# Nanobody design against a DUF3558 domain-containing protein

The target is a DUF3558 domain-containing protein from *Goodfellowiella coeruleoviolacea*.

Target sequence: MATRKATDGYEVCTLLSKDELQRVVGGTFTNDPAGSGFCILQTKDPYQVVSLIVTVLDDETKAKGEQTTVGGNTAYQVVDEDGACDLHVMLTDDPKAFINTLDAGVAVISGGGDACEGARKLAEAVFAKLPNA

Starting nanobody, numbered sequentially along the chain: QVQLVESGGGLVQSGDSLRLSCTASGRIDGNYLMGWYRQAPGKRRELVADIFNFNLTNYADSVKGRFTISRDNTKDTVYLQMNSLKPEDTAVYYCNAFRIRRGIDYWGKGTQVTVSS

The two are predicted to dock like this:
């Protein structure tokens, strides 16, 4: 764990501007970043679904994930049966913290692209914008 | 394939409450973003509220504090509790299920809500 990050006090969907998000994941967004609980966005050319959620890392994800790092913190990369890719980035190592993880996910529906490359770029860019704890 | 059936619409007076229900014919798991949309005559369809992973919610600004979306973990049913209804809430309300891993939308046929002043 290089840096503890805040797990609340911000809106995960608007940490980056629309232009910054498009540069990171590619495509053209067909909806605007909004909301306070989670972020689910879509692009065209390629058609992607992009997700950002601050949540709890469950034991199954930890067990099946490929361990890596994002921003120097422990992270777990998970690819599902449809090829969607998520980076689960640990935000805190405080054992008393319930919400502890950023889940940055990309699903490439059509038009080509590397879901895991997109998810990693998304995770790194969002993590860099998170307030320190 | 998922089929969605809305119920609970009707004619009410300003200040009244209504509860909409949306029942899915297929299994709805955590990979679905479930939502309520509404469309008034001559207006674009707009998001009212959505819920992801059973408990993560977003609301349109116009309904925050008045509407609550919820989901029954044991049933394939999503609810919209609408309190302090205003004439401006008059619309057809549609249920949506969006499977985020495949980018597939399913829509209900809608239920009419009419709020008289």
């Amino acid at each position: 764990m290089a840096t503890r990050k805040a797990t609340d006090g911000y809106e995960v969907c608007t940490l980056l501007s629309k232009d910054e998000l498009q540069r990171v994941v590619g495509g053209t967004f067909t909806n605007d970043p909004a909301g306070s609980g989670f972020c689910i966005l879509q692009t065209k050319d390629p058609y992607q679904v992009v997700s950002l959620i601050v949540t709890v890392l469950d034991d199954e994800t930890k067990a099946k994930g490929e361990q890596t790092t994002v921003g120097g913190n422990t992270a777990y990369q998970v690819v599902d049966e449809d090829g969607a890719c998520d980076l689960h980035v640990m935000l805190t190592d405080d054992p008393k913290a319930f919400i502890n993880t950023l889940d940055a996910g990309v699903a490439v529906i059509s038009g080509g692209g590397d879901a895991c490359e997109g998810a990693r770029k998304l995770a790194e860019a969002v993590f860099a914008k998170l307030p320190n704890a | 394939q998922v089929q969605l059936v809305e119920s609970g619409g009707g004619l009410v007076q300003s200040g009244d409450s209504l509860r909409l229900s949306c029942t899915a014919s297929g299994r709805i798991d955590g990979n679905y973003l479930m939502g309520w949309y509404r469309q008034a005559p001559g207006k674009r369809r707009e998001l009212v509220a959505d819920i992801f992973n059973f408990n993560l919610t977003n609301y349109a600004d116009s309904v925050k504090g008045r509407f609550t979306i919820s989901r029954d973990n044991t049933k394939d049913t999503v609810y919209l509790q609408m309190n302090s209804l205003k004439p401006e809430d008059t619309a057809v309300y549609y249920c949506n299920a969006f499977r985020i891993r495949r980018g597939i939308d399913y829509w209900g046929k809608g239920t009419q809500v009419t709020v008289s002043s």

All structures and outcomes here come from computer predictions of the interface, not from measurements.

## CDR3 and the area around the target's Phe38

What happens when the nanobody takes Phe98→Arg and Arg101→Lys, both in CDR3? The modelled interaction gets much weaker. In the starting design, Phe98 rests against the target's Gln42 and Val49, while Arg101 forms salt bridges with its Asp80 and Asp86 and touches Ala84. The variant cannot be placed reliably, perhaps because a charge suits Val49 poorly or because lysine bridges the aspartates less well. The starting design remains the current lead.

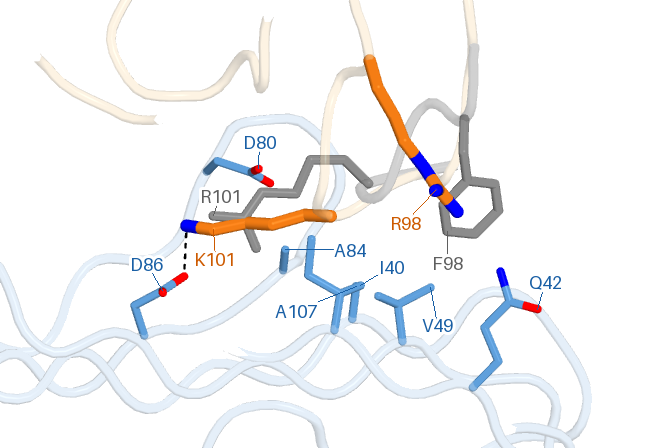
Arg101→Lys and Phe98→Arg near the target's Gln42, Val49, Asp80 and Asp86, with old side chains gray, new ones orange and target residues blue. Dashes in these pictures mark polar contacts in a single prediction; the discussion ignores those that don't recur across predictions.

How do Thr57→Val and Asn58→Arg in CDR2 fare together with Ile100→Phe in CDR3? They are expected to reduce affinity. Position 57 still grazes the target's Phe38, and position 58 still lies against it. Phe100 keeps isoleucine's contact with the target's Ile40 and also reaches Val49 and Ser51. Wider contact need not mean a better fit, and the contacts do not reveal which change costs most.

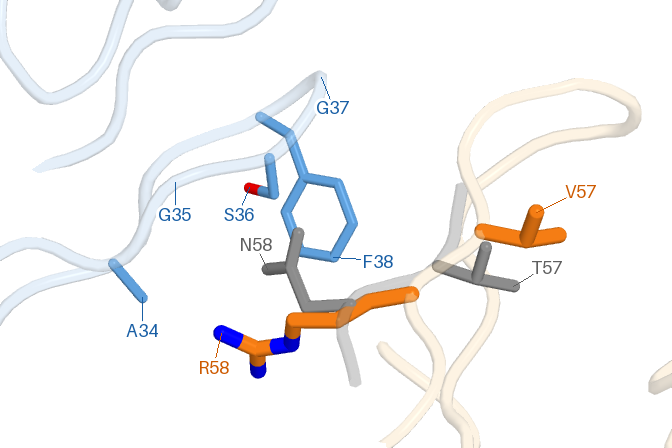
Asn58→Arg and Thr57→Val beside the target's Gly37 and Phe38.

What about Leu33→Phe in CDR1, with Phe98→Tyr and Ile100→Met? Predicted affinity falls sharply, and the docking becomes uncertain. In the current lead, Leu33 meets the target's Phe38 and Ile40, Ile100 also meets Ile40, and Phe98 covers Gln42 and Val49. The replacements are all largely hydrophobic, which suggests that shape matters here as well.

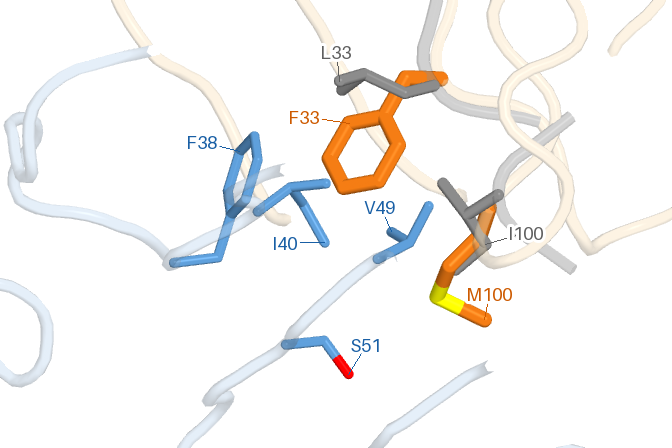
Ile100→Met and Leu33→Phe, overlaid on the earlier pose, near the target's Phe38 and Ile40.

How does the nanobody respond to Asp50→Glu, Ile100→Ser and Gly103→Asp? The modelled interaction is far weaker, with no dependable binding geometry. Asp50, in CDR2, only brushes the target's Phe38, but Ile100 covers its Ile40 and Gly103 makes a backbone hydrogen bond to its Tyr47. Serine offers little nonpolar surface, and aspartate may restrict a backbone shape that glycine allows.

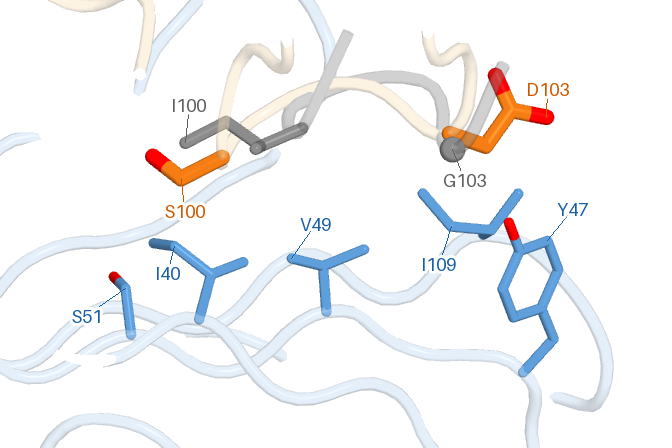
Gly103→Asp and Ile100→Ser near the target's Ile40, Tyr47 and Val49.

## CDR2 and the target's aspartates

What does Asn53→Ser do on its own in CDR2? Predicted affinity stays about the same. Neither small polar side chain makes lasting contact with the target, so there is probably little to gain or lose. The current lead keeps Asn53.

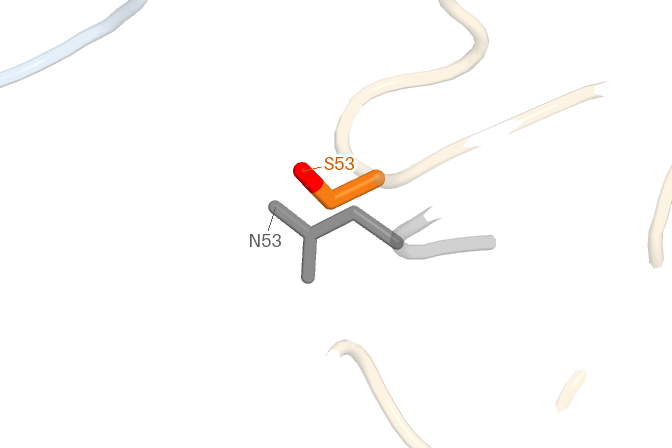
Asn53→Ser, with no target residue close enough to be drawn.

What follows from Thr57→Trp, Asn58→Tyr and Arg102→Thr? A large loss of affinity is expected, and the variant finds no convincing placement. The current lead's Thr57 skims the target's Gly37 and Phe38, Asn58 rests on Phe38, and Arg102 pairs with Asp82. Large rings could crowd the first area, while threonine cannot supply the salt bridge.

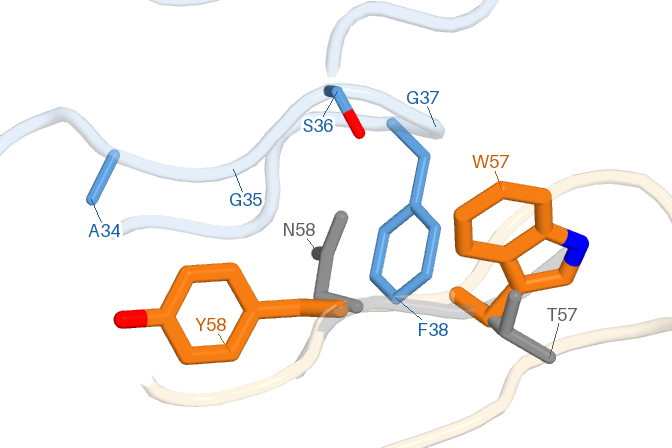
Asn58→Tyr and Thr57→Trp, overlaid on the earlier pose, beside the target's Ser36, Gly37 and Phe38.

How do Phe52→Gly and Arg101→Ser play out? The modelled interaction weakens greatly, leaving the pose in doubt. Glycine removes the ring that lies against the target's Phe38 and Ile53, and serine removes the charge that engages its Asp80 and Asp86. Either loss could be responsible.

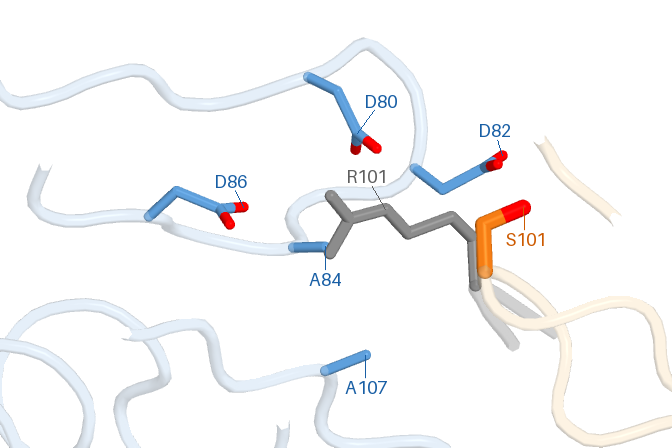
Arg101→Ser, overlaid on the earlier pose, near the target's Asp80, Ala84 and Asp86.

What is the effect of Asp50→Gln alone? It is expected to enhance affinity, and the variant becomes the current lead. Both side chains make only glancing contact with the target's Phe38, so the contacts do not explain the gain. A neutral amide may be easier than a negative charge to shelter near an aromatic ring.

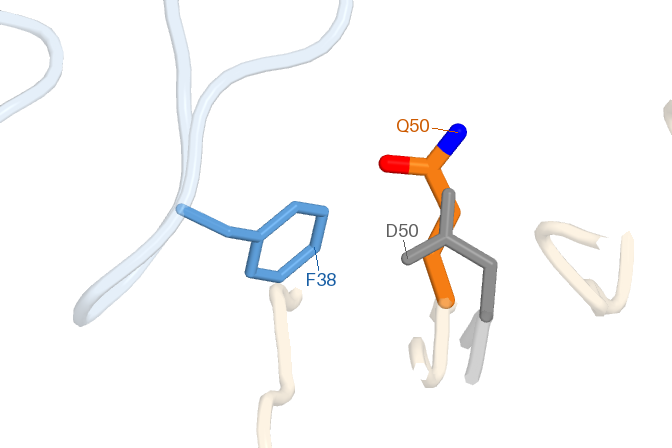
Asp50→Gln beside the target's Phe38.

What comes of Asn53→Leu and Thr57→Ala in CDR2, with Ile104→Glu in CDR3? The modelled interaction gets stronger, and all three are carried forward. The binder's Leu53 now meets the target's Ile53, whereas asparagine had no steady partner. The binder's Phe54 and Leu56 also gain contacts, with the target's Thr55 and Ile53 respectively. Position 57 still just grazes the target's Ser36 and Phe38, and position 104 has no stable contact. Added nonpolar burial is a plausible reason, though no change is isolated.

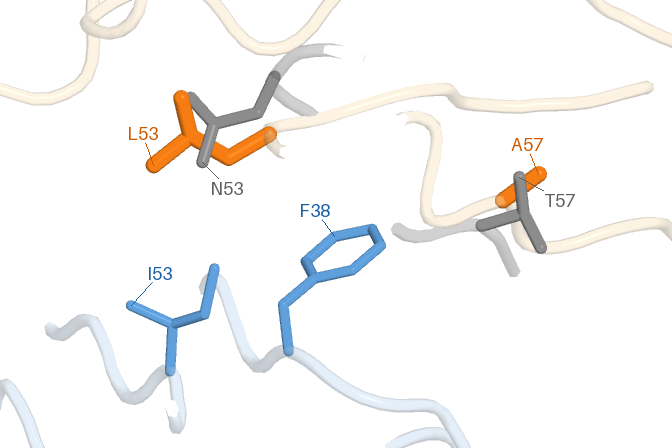
Thr57→Ala and Asn53→Leu near the target's Phe38 and Ile53.

## The hydrophobic face of the target's strands

How does this design take Ile100→Asp with Arg101→Lys? Predicted affinity drops steeply, and no trustworthy pose emerges. Aspartate puts a charge where isoleucine meets the target's nonpolar Ile40. Lysine stays positive, but lacks the broad guanidinium group that arginine presents to the target's Asp80 and Asp86.

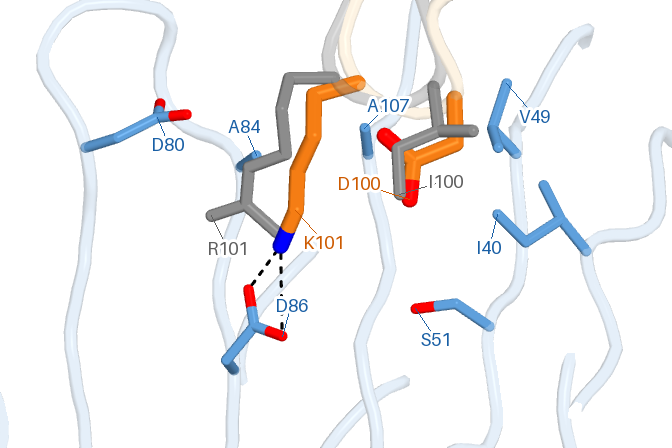
Arg101→Lys and Ile100→Asp near the target's Ile40, Asp80 and Asp86.

What does Phe98→Ile do by itself? It makes the modelled interaction much weaker and the placement unreliable. In the current lead, Phe98 spans the target's Ile40, Gln42 and Val49. Isoleucine is also hydrophobic, so this single change suggests that the site needs the reach or flatness of the phenyl ring.

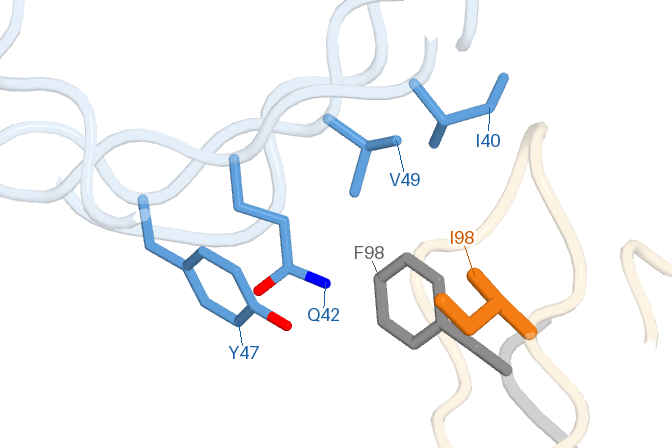
Phe98→Ile near the target's Ile40, Gln42 and Val49.

And what of Phe52→Ile in CDR2 with Arg99→His in CDR3? The pair is expected to enhance affinity, and both changes join the current lead. Phe52 touched the target's Phe38, Ile40 and Ile53, while Ile52 keeps only Phe38. His99 lightly brushes the target's Asp82, where arginine had no steady contact. The binder's Phe54 loses the target's Thr55, which Leu53 now meets, and Leu56 loses the target's Ile53. These contacts do not account for the gain, and neither change can be credited alone.

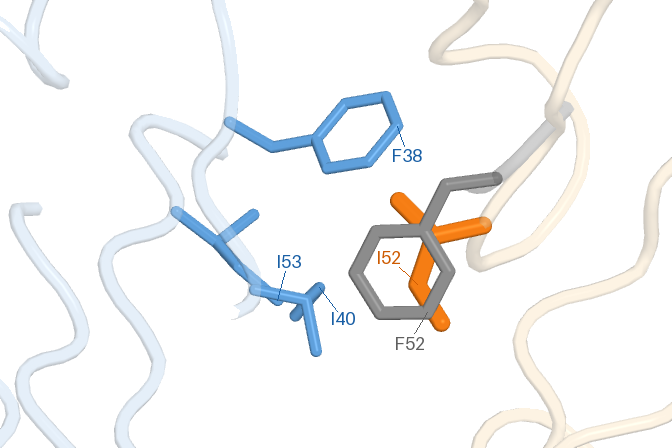
Phe52→Ile near the target's Phe38, Ile40 and Ile53.

How do Leu33→Ile, Ile52→Val and Leu53→Tyr compare? The modelled interaction is far weaker. Each position keeps its target partners: Phe38 and Ile40 for 33, Phe38 for 52, and Thr55 for 53. The binder's Asn58 gains a hydrogen bond to the backbone of the target's Gly37, but Leu56 leaves Phe38 and Arg102 no longer nestles against Asp82. A subtly poorer fit is possible, though the contacts hardly explain so large a loss.

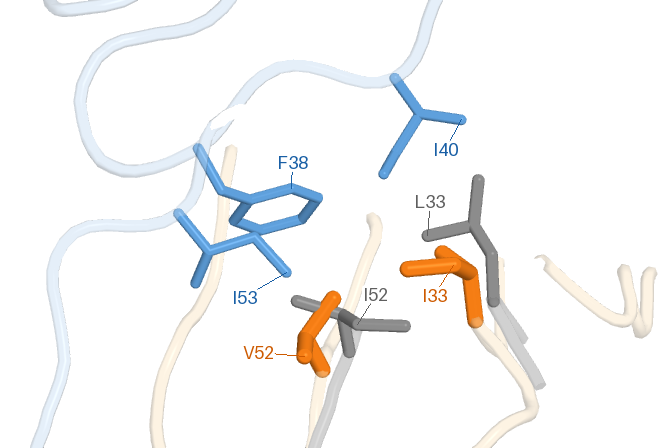
Leu33→Ile and Ile52→Val near the target's Phe38 and Ile40.

## CDR3 between the target's Ile40 and Asp86

What happens with Phe98→Lys, Arg101→Gly and Gly103→Ala? Affinity is expected to fall a long way, and the binding geometry is unresolved. Lysine replaces the ring over the target's Ile40, Gln42 and Val49, and glycine cannot form salt bridges to its Asp80 and Asp86. Alanine might also disturb the backbone that bonds to the target's Tyr47.

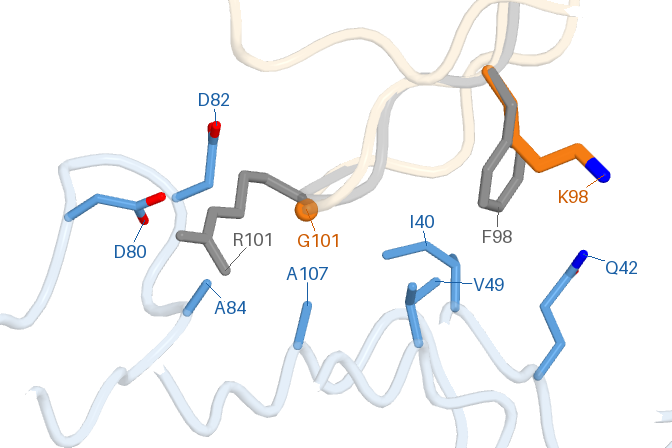
Arg101→Gly and Phe98→Lys, overlaid on the earlier pose, near the target's Ile40, Gln42, Val49 and Asp80.

Where do Ile100→Ser, Arg101→Tyr and Arg102→Tyr lead? The modelled interaction gets much weaker, without a credible pose. Tyrosines can form hydrogen bonds, but cannot replace the positive charges facing the target's Asp80, Asp82 and Asp86. Serine also shrinks the side chain that covers its Ile40, so the arginines' share of the loss is unknown.

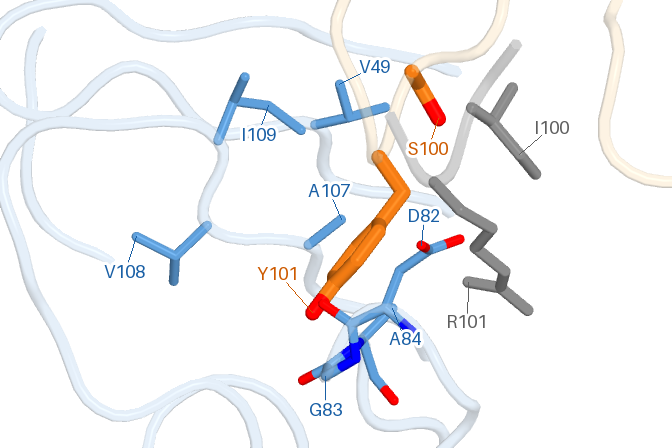
Arg101→Tyr and Ile100→Ser, overlaid on the earlier pose, near the target's Val49, Asp82 and Ala84.

What is the result of Phe98→Tyr, Ile100→Val and Gly103→Asp? Predicted affinity is greatly reduced, and the nanobody's position becomes uncertain. Tyrosine adds a hydroxyl to the ring lying on the target's Ile40, Gln42 and Val49, and valine shortens the reach toward Ile40. Aspartate adds bulk and charge at the backbone link to the target's Tyr47. Any of these could upset the loop's fit.

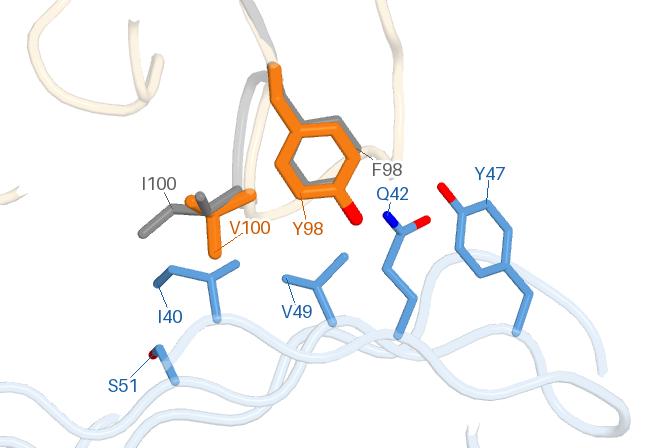
Phe98→Tyr and Ile100→Val, overlaid on the earlier pose, near the target's Ile40, Gln42 and Val49.

How do Gln50→Phe, Leu53→His and Ile100→Ser perform together? The modelled interaction weakens severely, and no clear docking remains. Phenylalanine adds bulk where Gln50 skims the target's Phe38, histidine is more polar than the leucine resting on its Thr55, and serine offers little to its Ile40.

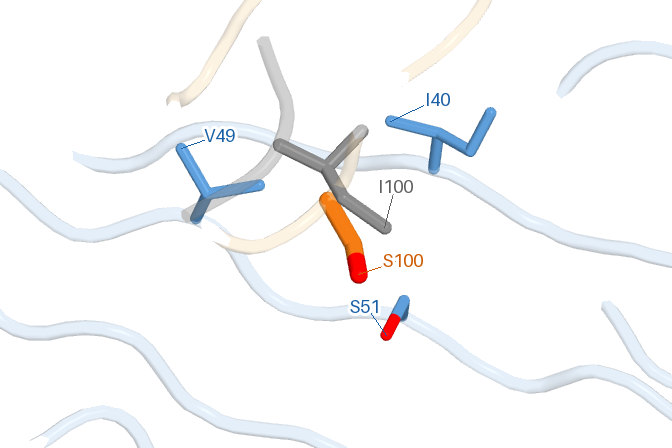
Ile100→Ser near the target's Ile40, Val49 and Ser51.

What does Ile100→Ser do with nothing else changed? It is expected to reduce affinity sharply, again with no reliable pose. A small polar side chain probably cannot replace isoleucine's hydrophobic contact with the target's Ile40. This change alone could explain the earlier trials that contain it, so those say little about their other changes.

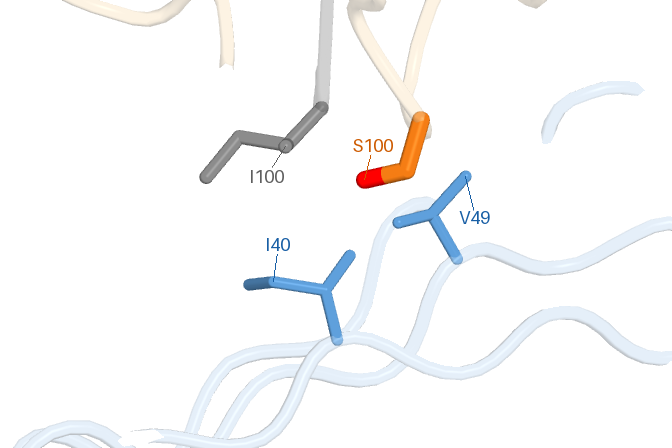
Ile100→Ser, overlaid on the earlier pose, near the target's Ile40 and Val49.

## The whole interface

The best design overall carries Asp50→Gln, Phe52→Ile, Asn53→Leu, Thr57→Ala, Arg99→His and Ile104→Glu. Its modelled interaction is much stronger than the starting design's, and its interface is predicted with confidence.

Final sequence: QVQLVESGGGLVQSGDSLRLSCTASGRIDGNYLMGWYRQAPGKRRELVAQIILFNLANYADSVKGRFTISRDNTKDTVYLQMNSLKPEDTAVYYCNAFHIRRGEDYWGKGTQVTVSS

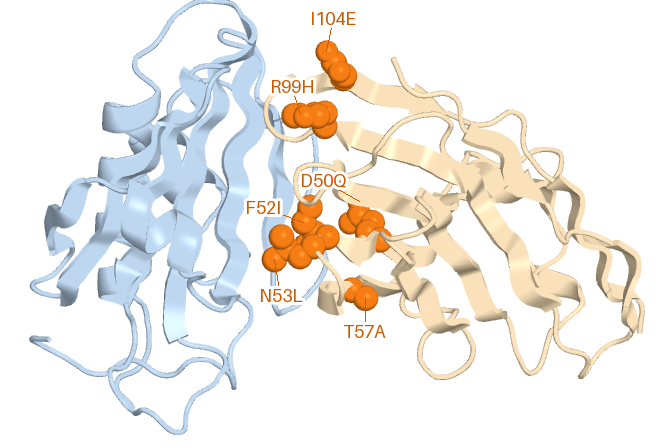
The final complex, with the target pale blue, the binder pale orange and side chains that differ from the start as orange spheres.

The predictions favor keeping the binder's Phe98 and Ile100 over the target's Ile40, with the ring extending to Gln42 and Val49. Single changes support both, arguing against isoleucine at 98 and serine at 100.

They also favor the binder's Arg101 against the target's Asp80 and Asp86, Arg102 against Asp82, and Gly103 bonded through its backbone to Tyr47. Every variant that alters these residues fares much worse, although none is changed alone.

Around the target's Phe38, the favored design uses aliphatic Leu33, Ile52 and Leu56, supported by Asn58, while its Leu53 meets the target's Thr55. Neutral glutamine is preferred to aspartate at binder position 50, the only gain traced to a single change.

Overall, the predictions favor closely fitted nonpolar side chains on the target's hydrophobic face and arginines at its aspartates. They caution against removing those charges, putting polar groups at binder positions 98 and 100, or assuming that a larger side chain with more contacts will fit better.